An aspartate juts from a loop of the target, a lipocalin-like domain-containing protein from Flavobacteriaceae, beside a patch of aromatic side chains. A 72-residue, three-helix minibinder is modelled against this site. All structures here are predictions, and every outcome is inferred from them without measurement.

Target sequence: MKYVLSCLVLLVLVTSCSKIEQNNDPIVGIWKHTVKTATNLNKMVVDNEEWIFNDVFLGRFHGYKSGKVVYQTDFKWSVNGNIYIVSYPGTDFPDDFVKIKETDEGTVLMRIEGKVFAEKQ

Starting binder, the first working design: SERERRLRREIRRLYREMKRIVRRLGGRASQEMRRLFRFAWMGYQAFLKGEGDVEDVAELLRDLYRRIRALQ

## Design 1: F37R

Problem: Binder F37, in helix 2, rests against that aspartate, target D92. How does arginine fare here?

Solution: It is predicted to bind far worse, with no reliable pose. Despite the nearby negative charge, this position probably needs the ring's packing.

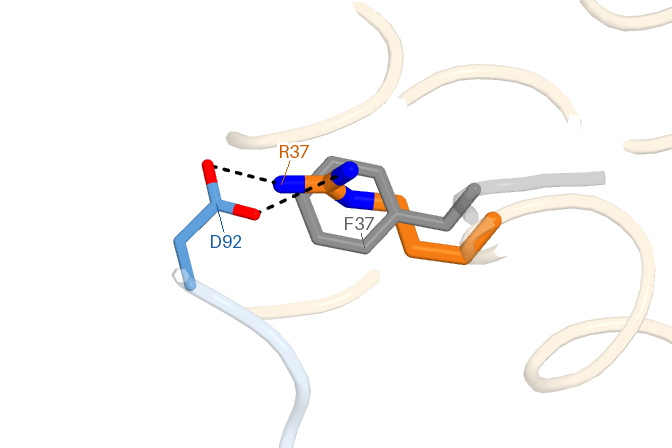
F37R beside target D92, with the old side chain gray, the new one orange and target residues blue. In every panel, a dashed line is a polar contact in that particular model; some don't hold up in repeat predictions, and the text doesn't count them.

## Design 2: R34M

Problem: Binder R34, in helix 2, forms a salt bridge with target D96, hydrogen-bonds to the D95 backbone, and touches P94 and the like-charged R111. What does methionine do?

Solution: The modelled interaction gets weaker. The pose shifts, and of those partners M34 keeps only P94. The lost polar bonds likely outweigh any relief from repulsion.

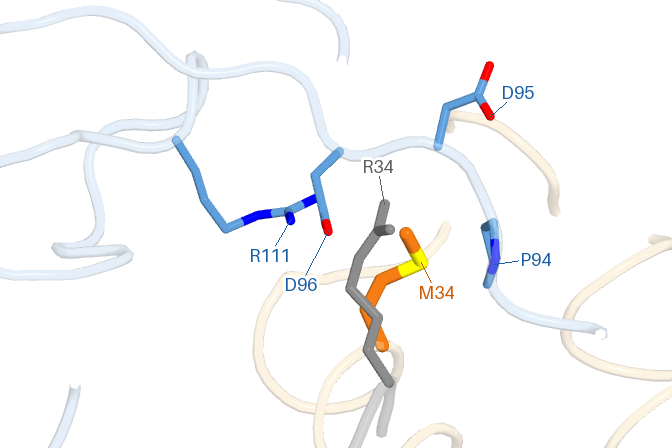
R34M with target P94, D95, D96 and R111.

## Design 3: Y15H

Problem: Binder Y15, in helix 1, hydrogen-bonds to target D92. How does histidine compare?

Solution: It underperforms in silico. The bond survives, but the pose moves and binder R38 loses target F61. Perhaps the shorter side chain reaches D92 only by repositioning the binder.

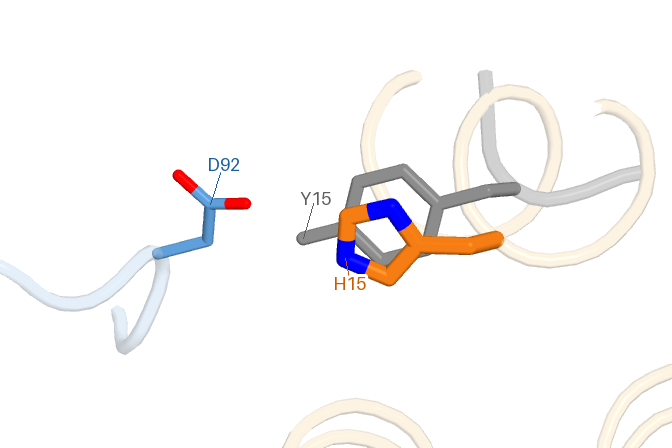
Y15H beside target D92.

## Design 4: F39M

Problem: Binder F39, in helix 2, lies against target loop residues M44 and V46. What happens with methionine?

Solution: The mutation is predicted to boost binding and joins the working design. M39 contacts target V45 and V46, while binder R35 gains a hydrogen bond to the V46 backbone. A flexible chain may fit this loop better than a ring.

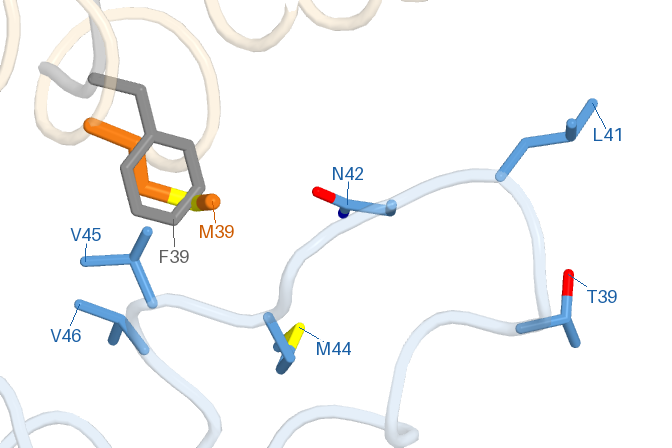
F39M with target M44, V45 and V46.

## Design 5: R38N

Problem: Binder R38, in helix 2, pairs with target E49 and packs against F61 and F93. What follows from asparagine?

Solution: The design is far inferior by the score and has no dependable pose. Short, neutral asparagine presumably replaces neither the salt bridge nor the packing.

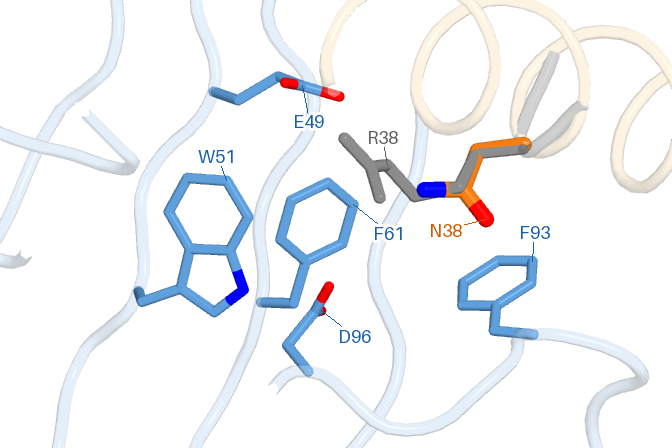
R38N, overlaid on the earlier pose, with target E49, F61 and F93.

## Design 6: R38V

Problem: Binder R38 has both charged and aromatic partners. How does hydrophobic valine do?

Solution: It is predicted to bind far worse and cannot be placed with confidence. Valine likely falls short of the target's rings, and it offers E49 no charge.

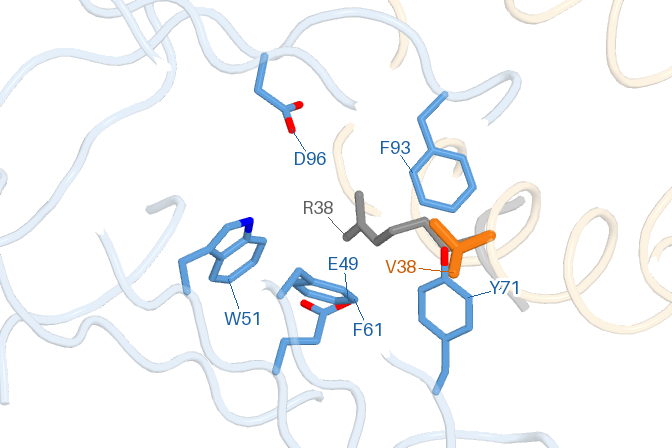
R38V with target E49, W51, F61 and F93.

## Design 7: R34A

Problem: Binder R34 bonds to target D95 and D96. What does trimming it to alanine do?

Solution: The mutation is predicted to diminish binding. A34 only grazes target P94, the pose shifts, and binder R35 and M39 lose target V46. Arginine's polar bonds seem to hold helix 2 in position.

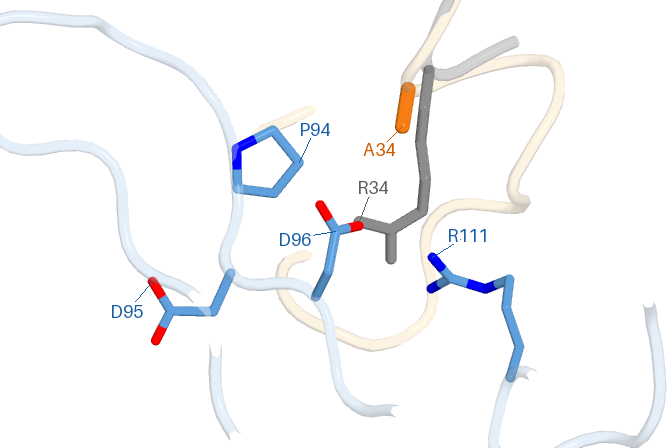
R34A with target P94, D95, D96 and R111.

## Design 8: W41Q

Problem: Binder W41, in helix 2, covers target Y71, T91, D92 and F93. How does glutamine compare?

Solution: It underperforms in silico. Q41 still touches the loop and adds hydrogen bonds to target Y71 and the D92 and F93 backbones. These apparently cannot make up for tryptophan's broad surface.

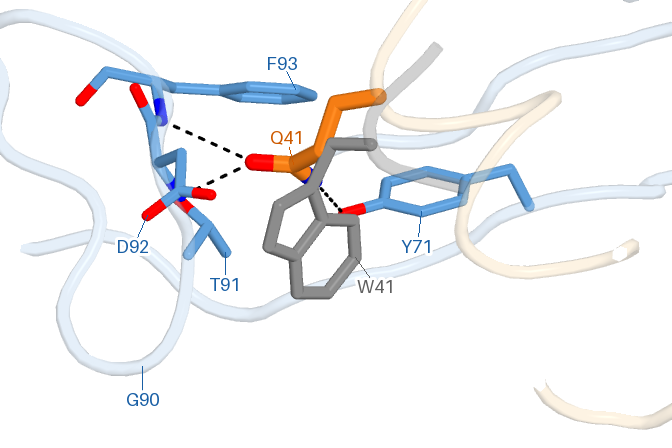
W41Q with target Y71, T91, D92 and F93.

## Design 9: M39Y

Problem: Binder M39 sits against target V45 and V46. What does tyrosine change?

Solution: The modelled interaction gets weaker. Y39 trades target V45 for Y71, and binder R35 loses its bond to the target's V46 backbone. Like phenylalanine, tyrosine may be too rigid here.

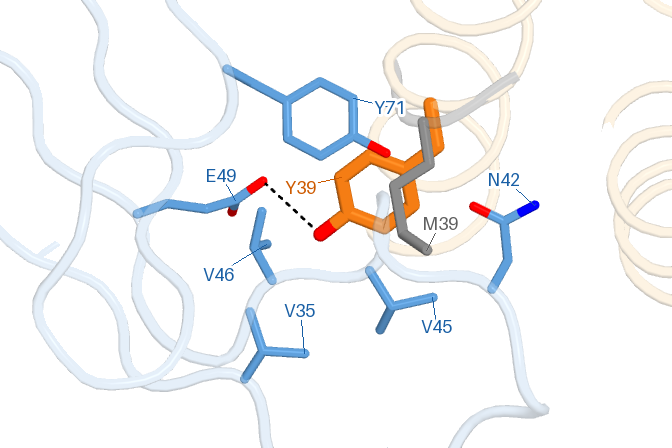
M39Y with target V45, V46 and Y71.

## Design 10: D63V

Problem: Binder D63, in helix 3, touches target L41. How does valine fare beside that leucine?

Solution: It is far inferior by the score, leaving no trustworthy pose. The contact with L41 does not explain so large a loss.

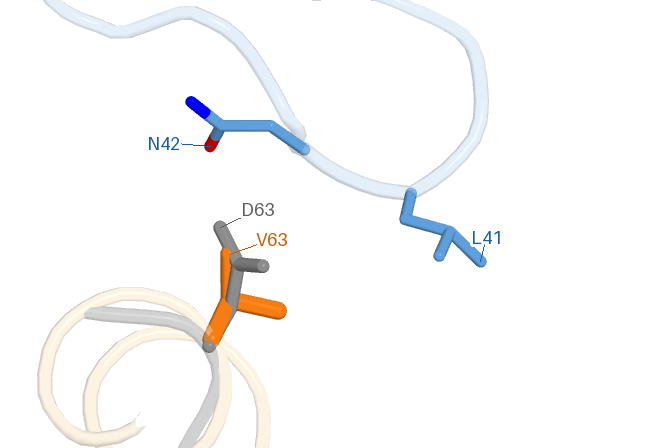
D63V, overlaid on the earlier pose, with target L41 and N42.

## Design 11: V22W

Problem: Binder V22, in helix 1, meets target P94. What happens with tryptophan?

Solution: The design is predicted to bind far worse. W22 keeps P94 and bonds to the target's D92 backbone, while binder R35 loses its bond to target V46. Crowding is possible, though the contacts hardly account for the drop.

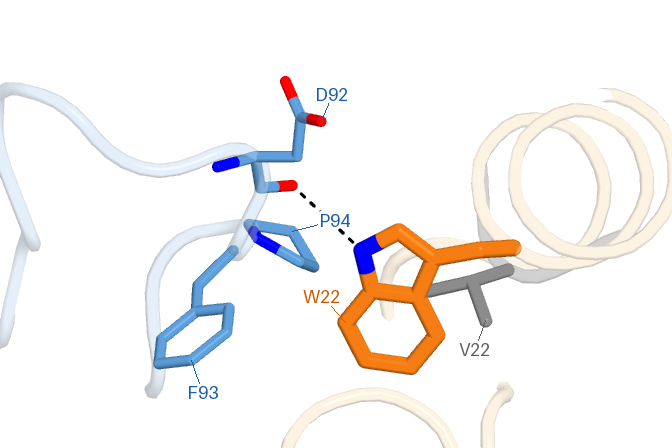
V22W with target D92, F93 and P94.

## Design 12: K19R and V22F

Problem: In binder helix 1, K19 forms a salt bridge with target D92 and V22 touches target P94. How do arginine and phenylalanine do together?

Solution: The pair greatly underperforms in silico. Both keep their partners, but the pose shifts and binder M39 loses target V45. Bulk at position 22 is a plausible cause, although neither mutation is tested alone.

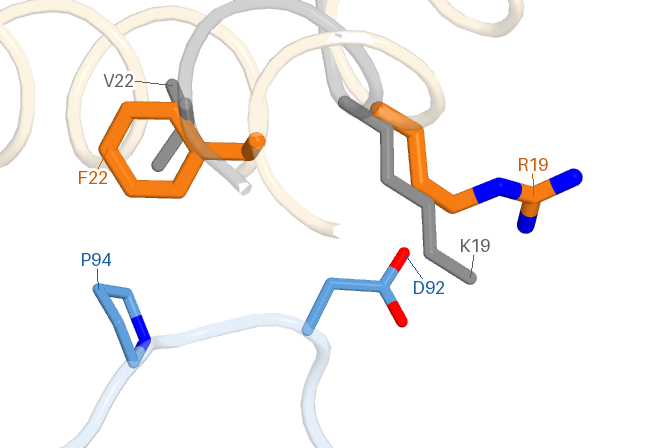
K19R and V22F with target D92 and P94.

## Design 13: R38I

Problem: Binder R38 spans target E49, F61 and F93. What does isoleucine do there?

Solution: The modelled interaction gets far weaker, and the pose is uncertain. Like valine, isoleucine probably lacks the necessary reach and charge.

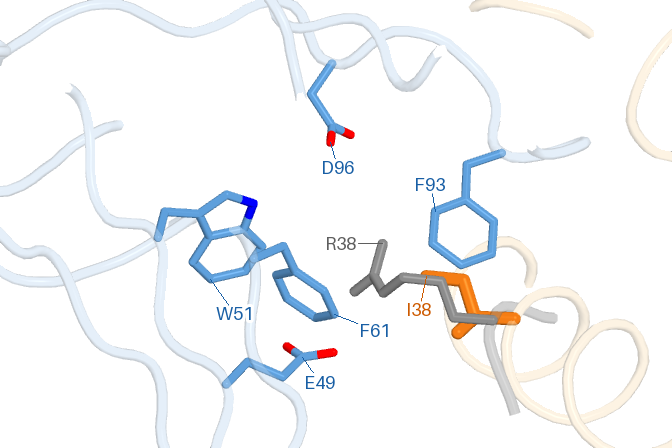
R38I with target E49, W51, F61 and F93.

## Design 14: D63L

Problem: Binder D63 lies against target L41. How does leucine, which favors helices, compare?

Solution: It is predicted to diminish binding sharply, and no convincing pose emerges. Since valine also fares badly, aspartate's polarity or charge may be what matters.

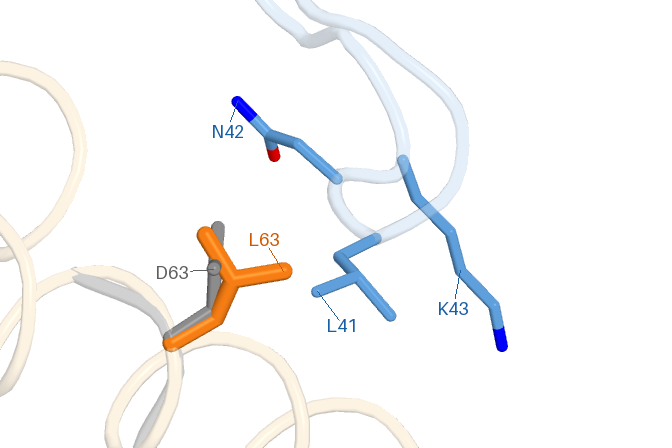
D63L, overlaid on the earlier pose, with target L41, N42 and K43.

## Design 15: M42F

Problem: Binder M42, in helix 2, contacts target Y71. What follows from phenylalanine?

Solution: It is predicted to bind far better and enters the working design. F42 keeps Y71 and adds target F61, Q72, T73 and F93. Its ring likely fills an aromatic hollow that methionine only partly occupies.

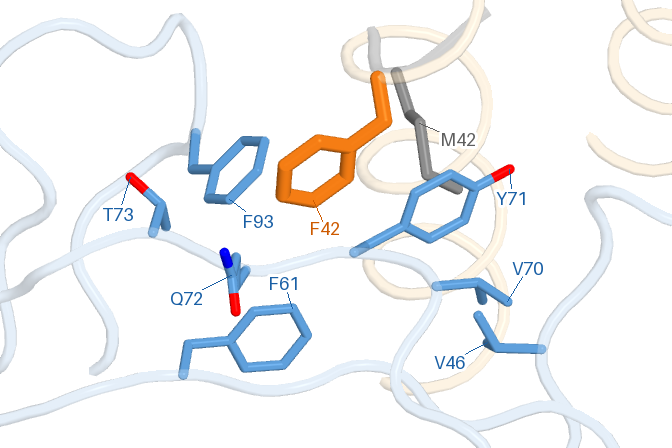
M42F with target F61, Y71, Q72, T73 and F93.

## Design 16: R35S and R67Q

Problem: Binder R35, in helix 2, touches target V35 and E49 and bonds to the V46 backbone. Binder R67, in helix 3, brushes target T39 and L41. How do serine and glutamine fare?

Solution: The pair outperforms in silico, and the working design takes both. S35 keeps target V35 and hydrogen-bonds to E49, while Q67 skims target T37 and T39. The new bond may help, but the credit cannot be divided between the mutations.

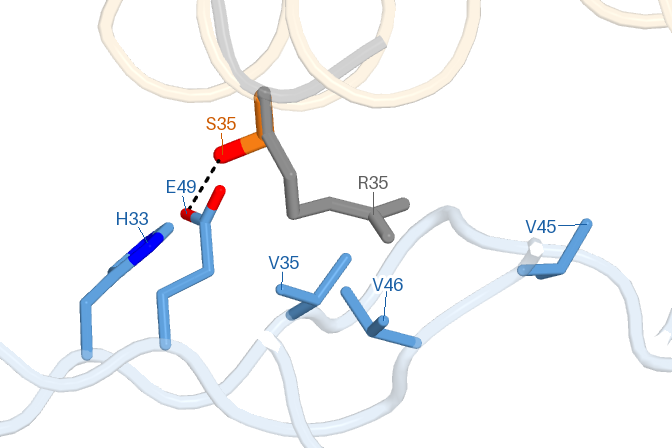
R35S with target V35, V46 and E49.

## Design 17: R38N

Problem: Binder R38 now touches target W51 as well as E49, F61 and F93. With binder S35 and F42 in place, what does asparagine do?

Solution: It is again far inferior by the score, without a reliable pose. The new neighbors apparently cannot compensate for losing arginine.

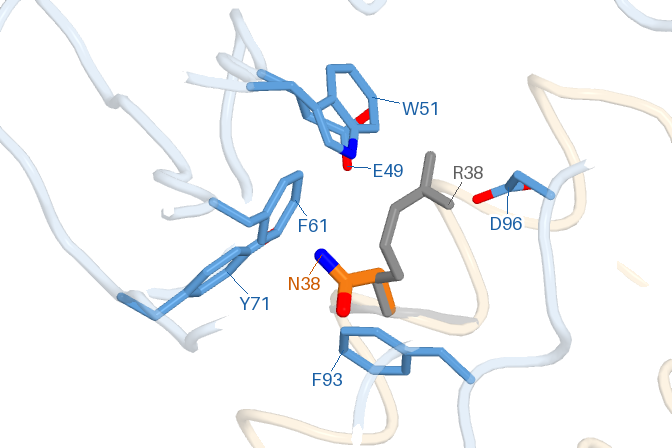
R38N, overlaid on the earlier pose, with target E49, W51, F61 and F93.

## What the predictions favor

Design 16 is the best overall. It carries R35S, F39M, M42F and R67Q, and is predicted to bind far better than the start, with a confidently modelled interface.

Final sequence: SERERRLRREIRRLYREMKRIVRRLGGRASQEMRSLFRMAWFGYQAFLKGEGDVEDVAELLRDLYRQIRALQ

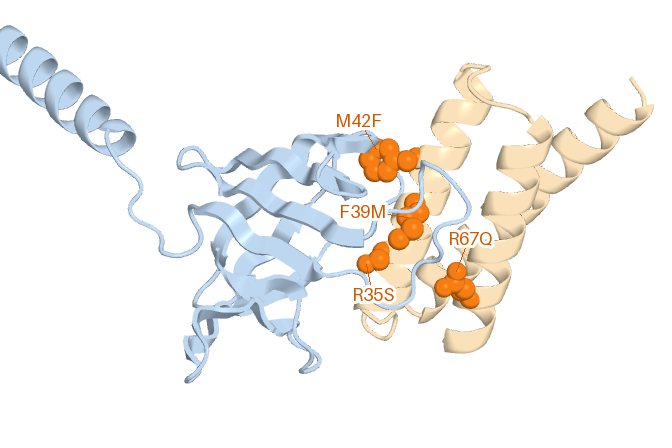
The final complex, with the target pale blue, the binder pale orange and side chains that differ from the start as orange spheres.

Binder helix 2 carries most of the interface. The predictions favor arginine at 38, reaching across the target's rings to E49, and at 34, bonding to target D95 and D96. They favor aromatics at 37 and 41 against the target's D92 loop, phenylalanine at 42 in the aromatic hollow, and flexible methionine at 39. Serine at 35 and glutamine at 67 are favored as a pair.

On the binder's flanking helices, the predictions prefer tyrosine at 15, compact valine at 22 and aspartate at 63. They argue against short, neutral side chains at 38, rings at 22 or 39, and hydrophobic replacements at 34 or 63.